An antibody Fv against a bacterial FeoA-like domain

The surface this antibody covers is a largely polar patch of loops, helices and strands on a bacterial ferrous iron transporter FeoA-like domain-containing protein. Every structure and binding effect described here is computed, and none is measured.

Target: MALVEVNKGIKVVLNNIAYGASLKRKLQDMGLTPGVEFTVISKTSHGPLIIELRGARVALGRGIAEKIDVSIA

Starting design: VH: QITLKESGPTLVKPTQTLTLTCTVSGFSLTYFNVHWIRQPPGKALEWLGVIKYDDDKDYNAAFMSRLTITKDNSKNQVVLTMNNMDPVDTATYYCARGLIATNIFRYWGQGTLVTVSS VL: DIQMTQSPSSLSASVGDRVTITCKASQDINKYLAWYQQKPGKAPKLLIYDATILKTGVPDRFSGSGYGTDFTFTISSLQPEDIATYFCQQGGSETPTFGQGTKLEIK

Predicted complex (target, then binder):
Amino acid sequence: MALVEVNKGIKVVLNNIAYGASLKRKLQDMGLTPGVEFTVISKTSHGPLIIELRGARVALGRGIAEKIDVSIA
Amino acid sequence: QITLKESGPTLVKPTQTLTLTCTVSGFSLTYFNVHWIRQPPGKALEWLGVIKYDDDKDYNAAFMSRLTITKDNSKNQVVLTMNNMDPVDTATYYCARGLIATNIFRYWGQGTLVTVSS
Amino acid sequence: DIQMTQSPSSLSASVGDRVTITCKASQDINKYLAWYQQKPGKAPKLLIYDATILKTGVPDRFSGSGYGTDFTFTISSLQPEDIATYFCQQGGSETPTFGQGTKLEIK
Repeated sequence: MALVEVNKGIKVVLNNIAYGASLKRKLQDMGLTPGVEFTVISKTSHGPLIIELRGARVALGRGIAEKIDVSIA
Repeated sequence: QITLKESGPTLVKPTQTLTLTCTVSGFSLTYFNVHWIRQPPGKALEWLGVIKYDDDKDYNAAFMSRLTITKDNSKNQVVLTMNNMDPVDTATYYCARGLIATNIFRYWGQGTLVTVSS
Repeated sequence: DIQMTQSPSSLSASVGDRVTITCKASQDINKYLAWYQQKPGKAPKLLIYDATILKTGVPDRFSGSGYGTDFTFTISSLQPEDIATYFCQQGGSETPTFGQGTKLEIK
């Protein structure tokens, strides 16, 4: 499912990123690699998703989150 | 395969109570919000309300006095109850799964027609 | 409630044509607008949300633009399978509201 669908407080496992090589590499450099676990920790009604990844908080735009495929952990 | 399915077509007389069941598959009600939306024949869709993954609820103020939404997470069921039905409530009723923290509807049931007439 | 007004109410076009539908909100809704496709007897399908974000799996001939009160939906090259009613929905307030729809036909 797309990461943009995930509710606050839910832990997920990254499956794939449906972007071209350049943007995919940038996201992977942040630690968003296949098999990584992370949690959606906050979002505003229509703002970015805030995730907790390896103890750090990362903000992801909803357009980026549409292209990140995840499974519930 | 994410699916939502409303209970079959319903004929209801004026003043009676409508009860509809949305049965979901391919996801857990403990993780996702489920909405009810209706479409009167030839008219725009109307949002009725939501039951959220954490059991919180919001209702459209226009229906709030006669509308109740409940769920049973173990049965994968969301139930709409609407009291005091009137012929103007004739519509196709849908359940839908929303995007997180927004009222945008990514997955829809096929809908069920409810006719209110004497 | 925020009123959504669509234009036109119906439209007839040929395969390959560029199709444009507009939606106007009675109040500022930022970017929080969705576009749906609905075929007769079927449930709506989400195409676009947040005015411009294309749902995964939706063909890229569909696009959206706009901010505030004025929004545009475009099909860059109309295909036979695009026969449907299209409508907008605002998600910028507590009670989402929908446009009345634009019926699209192909000549």

Numbering is sequential along each chain. Antibody residues are marked heavy or light, and unmarked residues belong to the target. At the start, the heavy chain lies over Glu5, Asn7 and neighbouring Met1, Ile10 and Ile72, with CDR-H3 reaching the loop from Lys43 to His46. The light chain covers His46, Arg62 and Glu66. Each variant is made from, and compared with, the best design so far, the incumbent.

1. Mutating heavy tyrosine 53 to histidine leaves the ranking about level, so the incumbent stays. The CDR-H2 tyrosine rests against Asn7, whereas histidine keeps no lasting contact, and heavy Thr102 gains packing against Ser45. The tyrosine's contact appears dispensable.

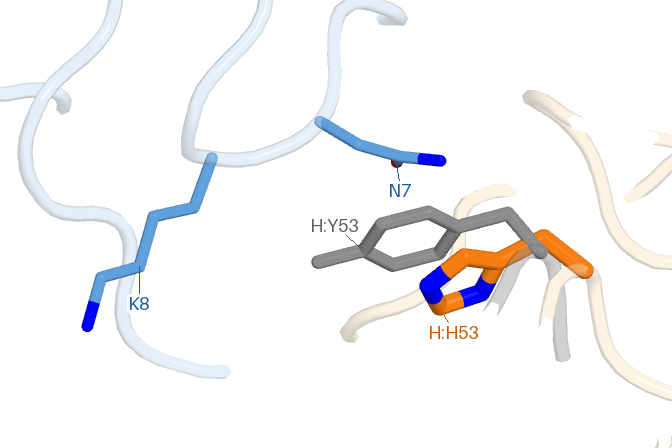
Heavy tyrosine 53 to histidine near Asn7 and Lys8, with the old side chain gray, the new one orange and target residues blue. Throughout, dashed lines are the polar contacts of just the one model drawn; the text counts only contacts that most of the models share.

2. With heavy tyrosine 53 to glutamate, the antibody is predicted to bind worse. A negative charge replaces the ring against Asn7, and the complex cannot be modelled reliably. Partly burying a carboxylate may be costly here.

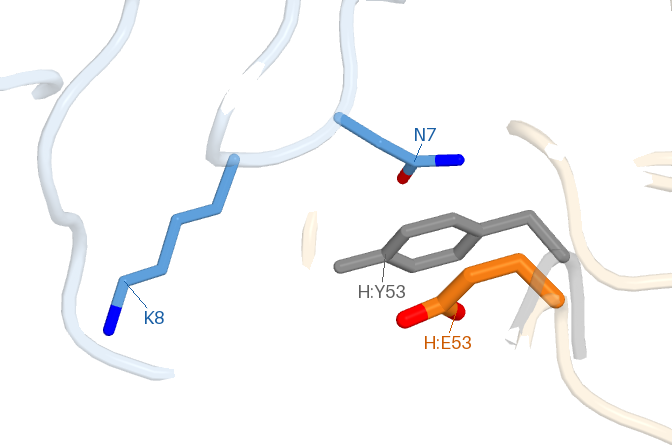
Heavy tyrosine 53 to glutamate, overlaid on the incumbent's pose beside Asn7 and Lys8.

3. Heavy asparagine 33 to alanine ranks lower. This CDR-H1 asparagine only grazes Asn7, yet without it the antibody's placement becomes uncertain. Its amide may support the loop or offer Asn7 a polar partner.

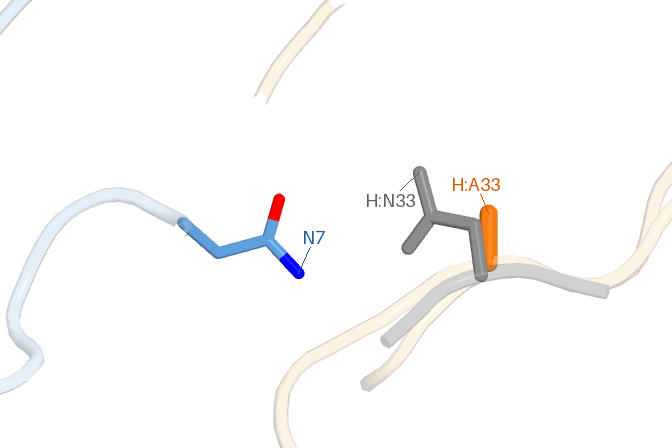
Heavy asparagine 33 to alanine, overlaid on the incumbent's pose beside Asn7.

4. Combining light aspartate 50 to threonine with light threonine 56 to arginine worsens predicted binding. In CDR-L2, the aspartate forms a salt bridge with Arg62, and the original threonine hydrogen-bonds to the side chain and backbone of Glu66. The variant has no trustworthy structure, and either mutation could be responsible.

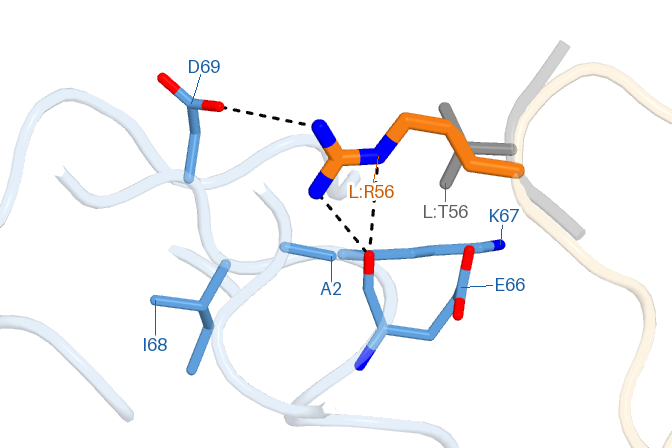
Light threonine 56 to arginine, with Ala2 and the stretch from Glu66 to Asp69.

5. Heavy tyrosine 53 to tryptophan is predicted to bind worse. The larger ring may not fit where tyrosine meets Asn7, though the model is too uncertain to show a clash.

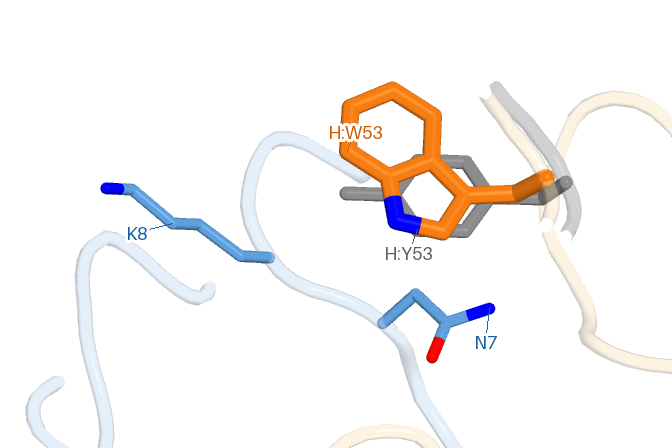
Heavy tyrosine 53 to tryptophan, superimposed on the incumbent's pose near Asn7 and Lys8.

6. Changing heavy phenylalanine 32 to lysine lowers the ranking. The CDR-H1 ring lies against Met1, Glu5 and Ile72, while the lysine variant finds no convincing placement. A charge probably suits this partly hydrophobic spot poorly, even with Glu5 nearby.

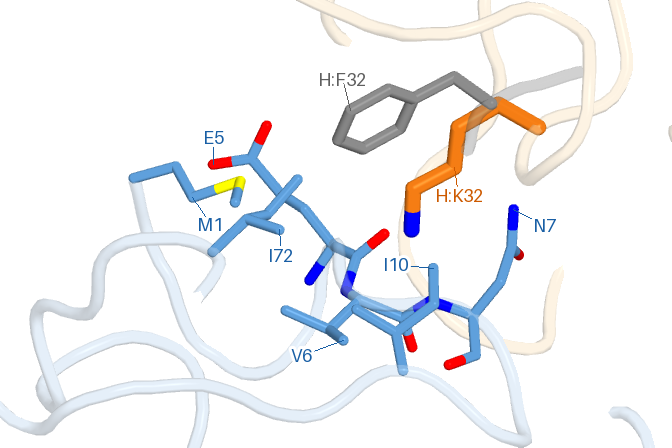
Heavy phenylalanine 32 to lysine, overlaid on the incumbent's pose among Met1, Glu5 and Ile72.

7. Light tyrosine 49 to arginine ranks lower. This framework tyrosine both lies against Glu66 and hydrogen-bonds to it. Arginine could in principle pair with that carboxylate, but no dependable arrangement emerges, suggesting that the ring's fit matters more than a complementary charge.

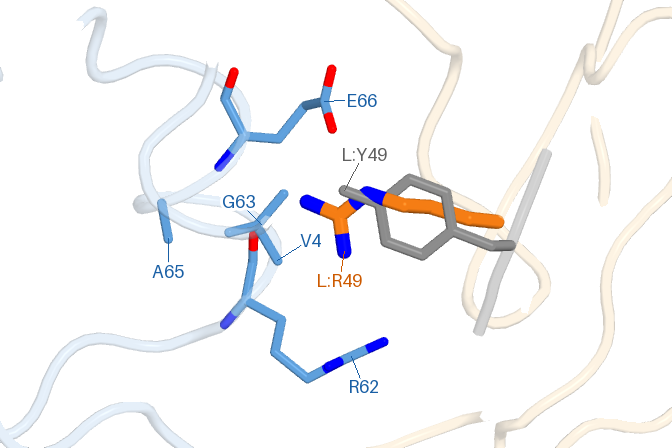
Light tyrosine 49 to arginine, superimposed on the incumbent's pose near Val4, Arg62 and Glu66.

8. Heavy tyrosine 53 to glutamine is predicted to bind better and becomes the incumbent. Glutamine only brushes Asn7, where tyrosine packs against it, so added contact does not explain the gain. A flexible, neutral side chain may be easier to accommodate than a large ring or an acid.

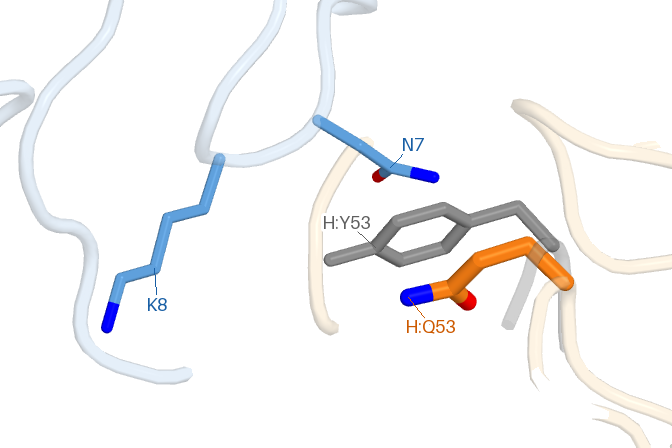
Heavy tyrosine 53 to glutamine beside Asn7 and Lys8.

9. Together, heavy leucine 99 to methionine and heavy isoleucine 100 to glycine rank higher, and both CDR-H3 mutations are kept. Leucine skims Val4, Glu5 and Arg62, whereas methionine settles against Val4. Glycine gives up isoleucine's packing against Val4, Val6, Asn7 and Lys43, but its backbone hydrogen-bonds to Asn7 and the main chain of Glu5. Heavy Gln53 also gains a hydrogen bond to Asn7. Losing the branched side chain may let the loop approach more closely, although neither mutation can be credited alone.

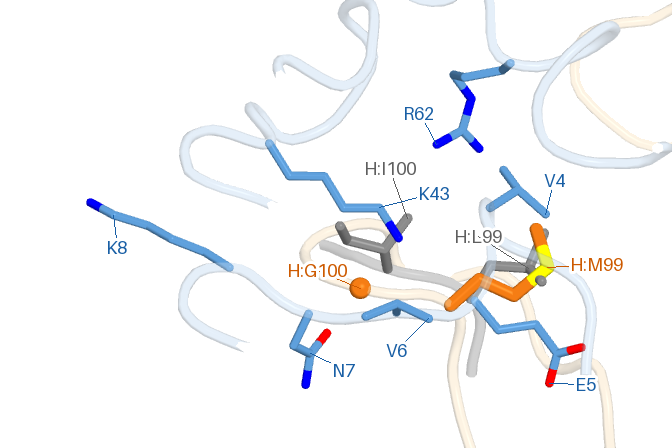
Heavy leucine 99 to methionine and isoleucine 100 to glycine, with Val4 through Lys8, Lys43 and Arg62.

10. The variant pairing heavy tyrosine 31 to phenylalanine with heavy arginine 106 to tyrosine ranks lower. In CDR-H1, phenylalanine preserves the backbone hydrogen bond to Asn7 and the packing against Ile10 and Ile72. In CDR-H3, the new tyrosine still touches Glu5 and hydrogen-bonds to Glu66, but arginine's salt bridges to both are gone, and heavy Thr102 leaves His46. Lost charge pairing is the likeliest cause, though it is not tested separately.

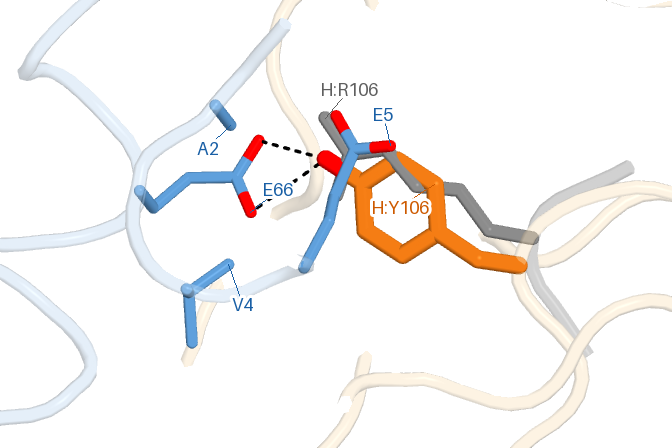
Heavy arginine 106 to tyrosine near Ala2, Val4, Glu5 and Glu66.

11. Heavy phenylalanine 32 to tyrosine, together with heavy alanine 101 to aspartate, leaves predicted binding about the same, and neither is kept. Tyrosine trades packing against Met1 and Ile72 for Asn7 and Ile10, and hydrogen-bonds to the backbones of Glu5 and Asn7. The CDR-H3 aspartate touches Ser45, as alanine does. Gains and losses may simply cancel.

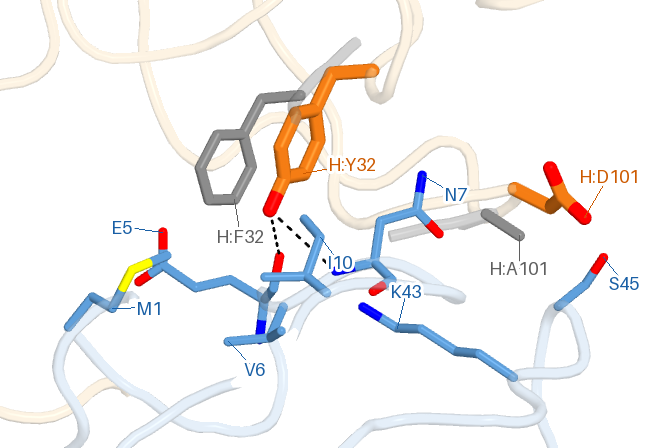
Heavy phenylalanine 32 to tyrosine and alanine 101 to aspartate, with Met1, Glu5, Asn7, Ile10 and Ser45.

12. Light aspartate 50 to isoleucine is predicted to bind worse. Isoleucine lies against Arg62 but cannot replace the salt bridge. Heavy Thr102 also loses His46, light Ile53 loses Glu66, and light Thr56 loses a hydrogen bond to the Glu66 backbone. The charge pair probably helps seat this whole region.

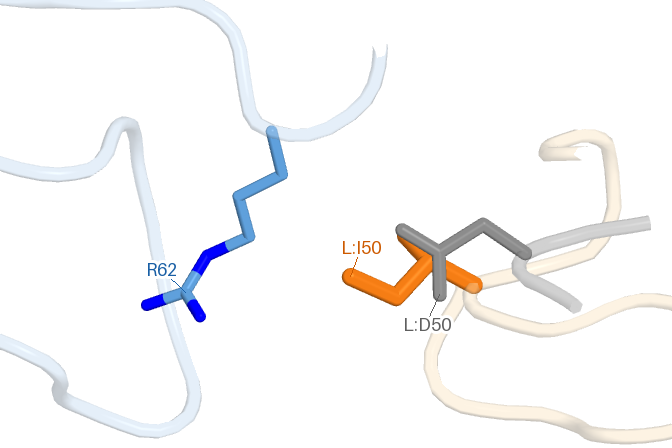
Light aspartate 50 to isoleucine beside Arg62.

13. Mutating heavy glutamine 53 to serine makes little difference to the ranking, and glutamine stays. In the incumbent, glutamine rests against Asn7 and hydrogen-bonds to it and to the Lys8 backbone. Serine holds no persistent contact, and heavy Thr102 slips off His46. These exchanges suggest that avoiding a large ring or an acid matters more here than the hydrogen bonds.

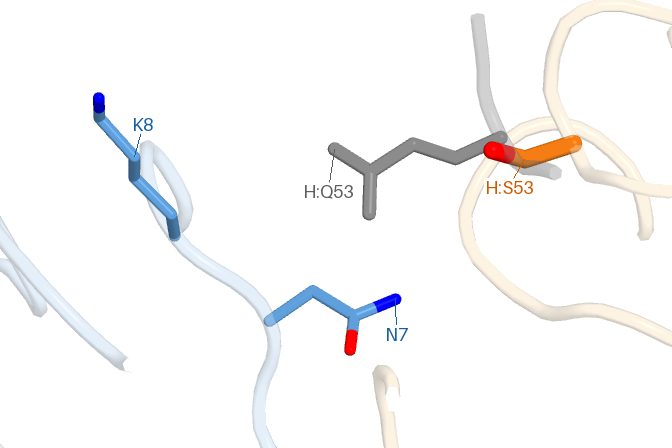
Heavy glutamine 53 to serine near Asn7 and Lys8.

14. With heavy asparagine 33 to glutamine and heavy arginine 106 to histidine, the antibody ranks far lower. One mutation lengthens a side chain at the edge of Asn7, and the other replaces the salt-bridge partner of Glu5 and Glu66 with a shorter, mostly neutral residue. No reliable complex results. Both positions also change in earlier lower-ranking variants, so both may contribute.

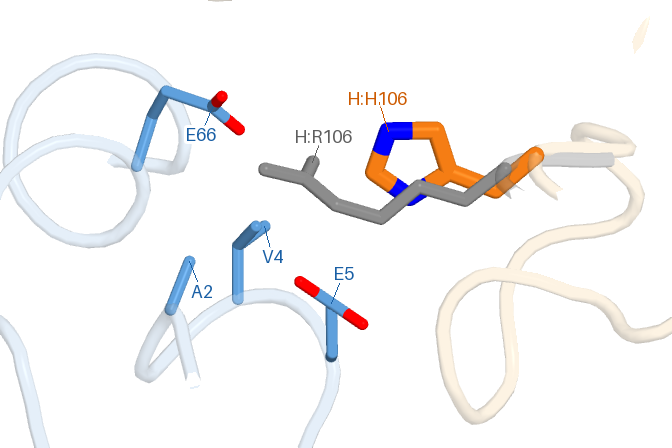
Heavy arginine 106 to histidine near Ala2, Val4, Glu5 and Glu66.

15. Light glycine 91 to histidine ranks higher and is carried forward. This CDR-L3 position keeps its backbone hydrogen bond to His46, and the contact changes appear in the other chain. Heavy Thr102 leaves His46, packs against Arg62, and hydrogen-bonds to Arg62 and the Ser45 backbone. The histidine plausibly acts indirectly, by nudging CDR-H3 into place.

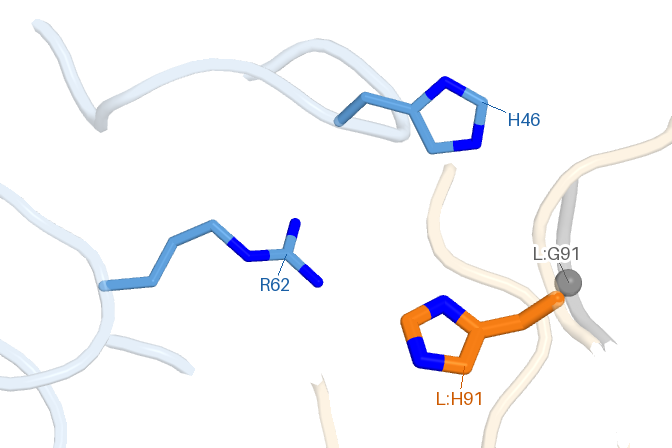
Light glycine 91 to histidine, with His46 and Arg62.

16. Changing heavy threonine 102 to glutamine worsens predicted binding. Glutamine retains the packing against Ser45 and Arg62 and the hydrogen bond to Arg62, but loses the bond to the Ser45 backbone. Heavy Met99 gains packing against Glu5, and heavy Gly100 recovers its main-chain bond to that residue, apparently without compensating. Threonine's short reach seems better matched to the target loop.

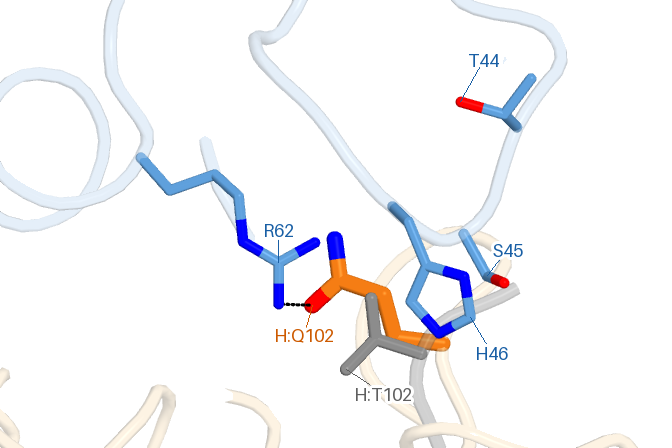
Heavy threonine 102 to glutamine among Thr44, Ser45, His46 and Arg62.

17. Light glycine 92 to leucine ranks about level with the incumbent and is not kept. Glycine scarcely reaches His46, while leucine hydrogen-bonds to it through the CDR-L3 backbone. The added side chain makes no target contact of its own, which may explain the lack of benefit.

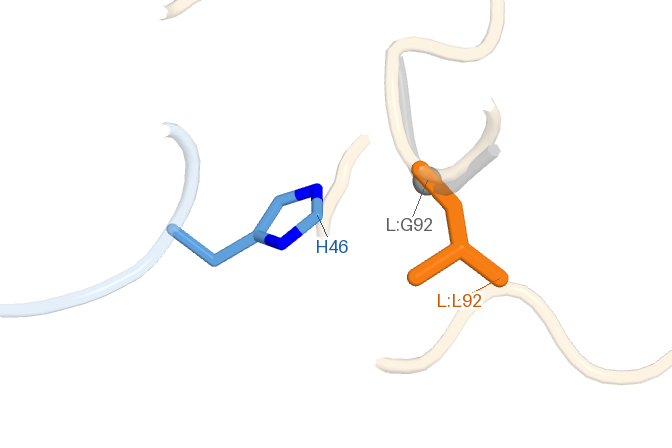
Light glycine 92 to leucine beside His46.

The best design overall is variant 15, carrying heavy tyrosine 53 to glutamine, heavy leucine 99 to methionine, heavy isoleucine 100 to glycine and light glycine 91 to histidine. It is predicted to bind far better than the start, with moderate confidence in its modelled interface.

Final design: VH: QITLKESGPTLVKPTQTLTLTCTVSGFSLTYFNVHWIRQPPGKALEWLGVIKQDDDKDYNAAFMSRLTITKDNSKNQVVLTMNNMDPVDTATYYCARGMGATNIFRYWGQGTLVTVSS VL: DIQMTQSPSSLSASVGDRVTITCKASQDINKYLAWYQQKPGKAPKLLIYDATILKTGVPDRFSGSGYGTDFTFTISSLQPEDIATYFCQQHGSETPTFGQGTKLEIK

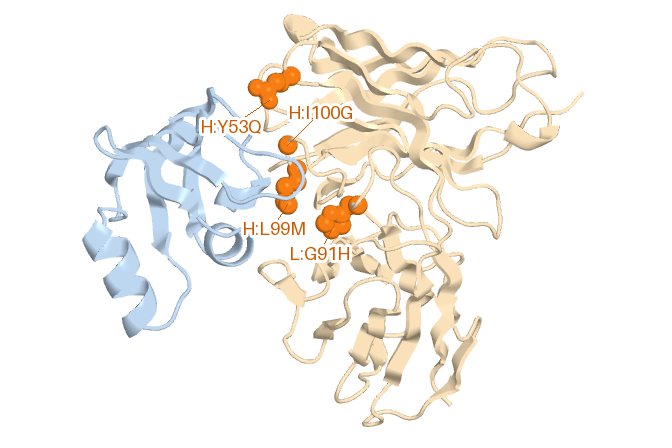
The whole final complex, with the target pale blue, the antibody pale orange and side chains that differ from the start as orange spheres.

Against this target, the predictions favor specific partners for its charged residues. Heavy Arg97 and heavy Arg106 pair with Glu5, the latter also with Glu66, and light Asp50 pairs with Arg62. Hydroxyl-bearing residues complete the network, with heavy Tyr107 at Glu5 and light Tyr49 and light Thr56 at Glu66. Aromatic rings at heavy 31 and 32 cover Met1, Ile10 and Ile72.

Around Asn7, the predictions favor heavy Asn33, a neutral polar residue such as glutamine or serine at heavy 53, and heavy Gly100 accompanied by heavy Met99 against Val4. Near Ser45, His46 and Arg62, they favor heavy Thr102 with light His91. They argue against glutamate or tryptophan at heavy 53, alanine at heavy 33, glutamine at heavy 102, and positive charges replacing the rings at heavy 32 or light 49. They also disfavor removing the charge at light 50 and probably at heavy 106, although the evidence there comes only from paired mutations.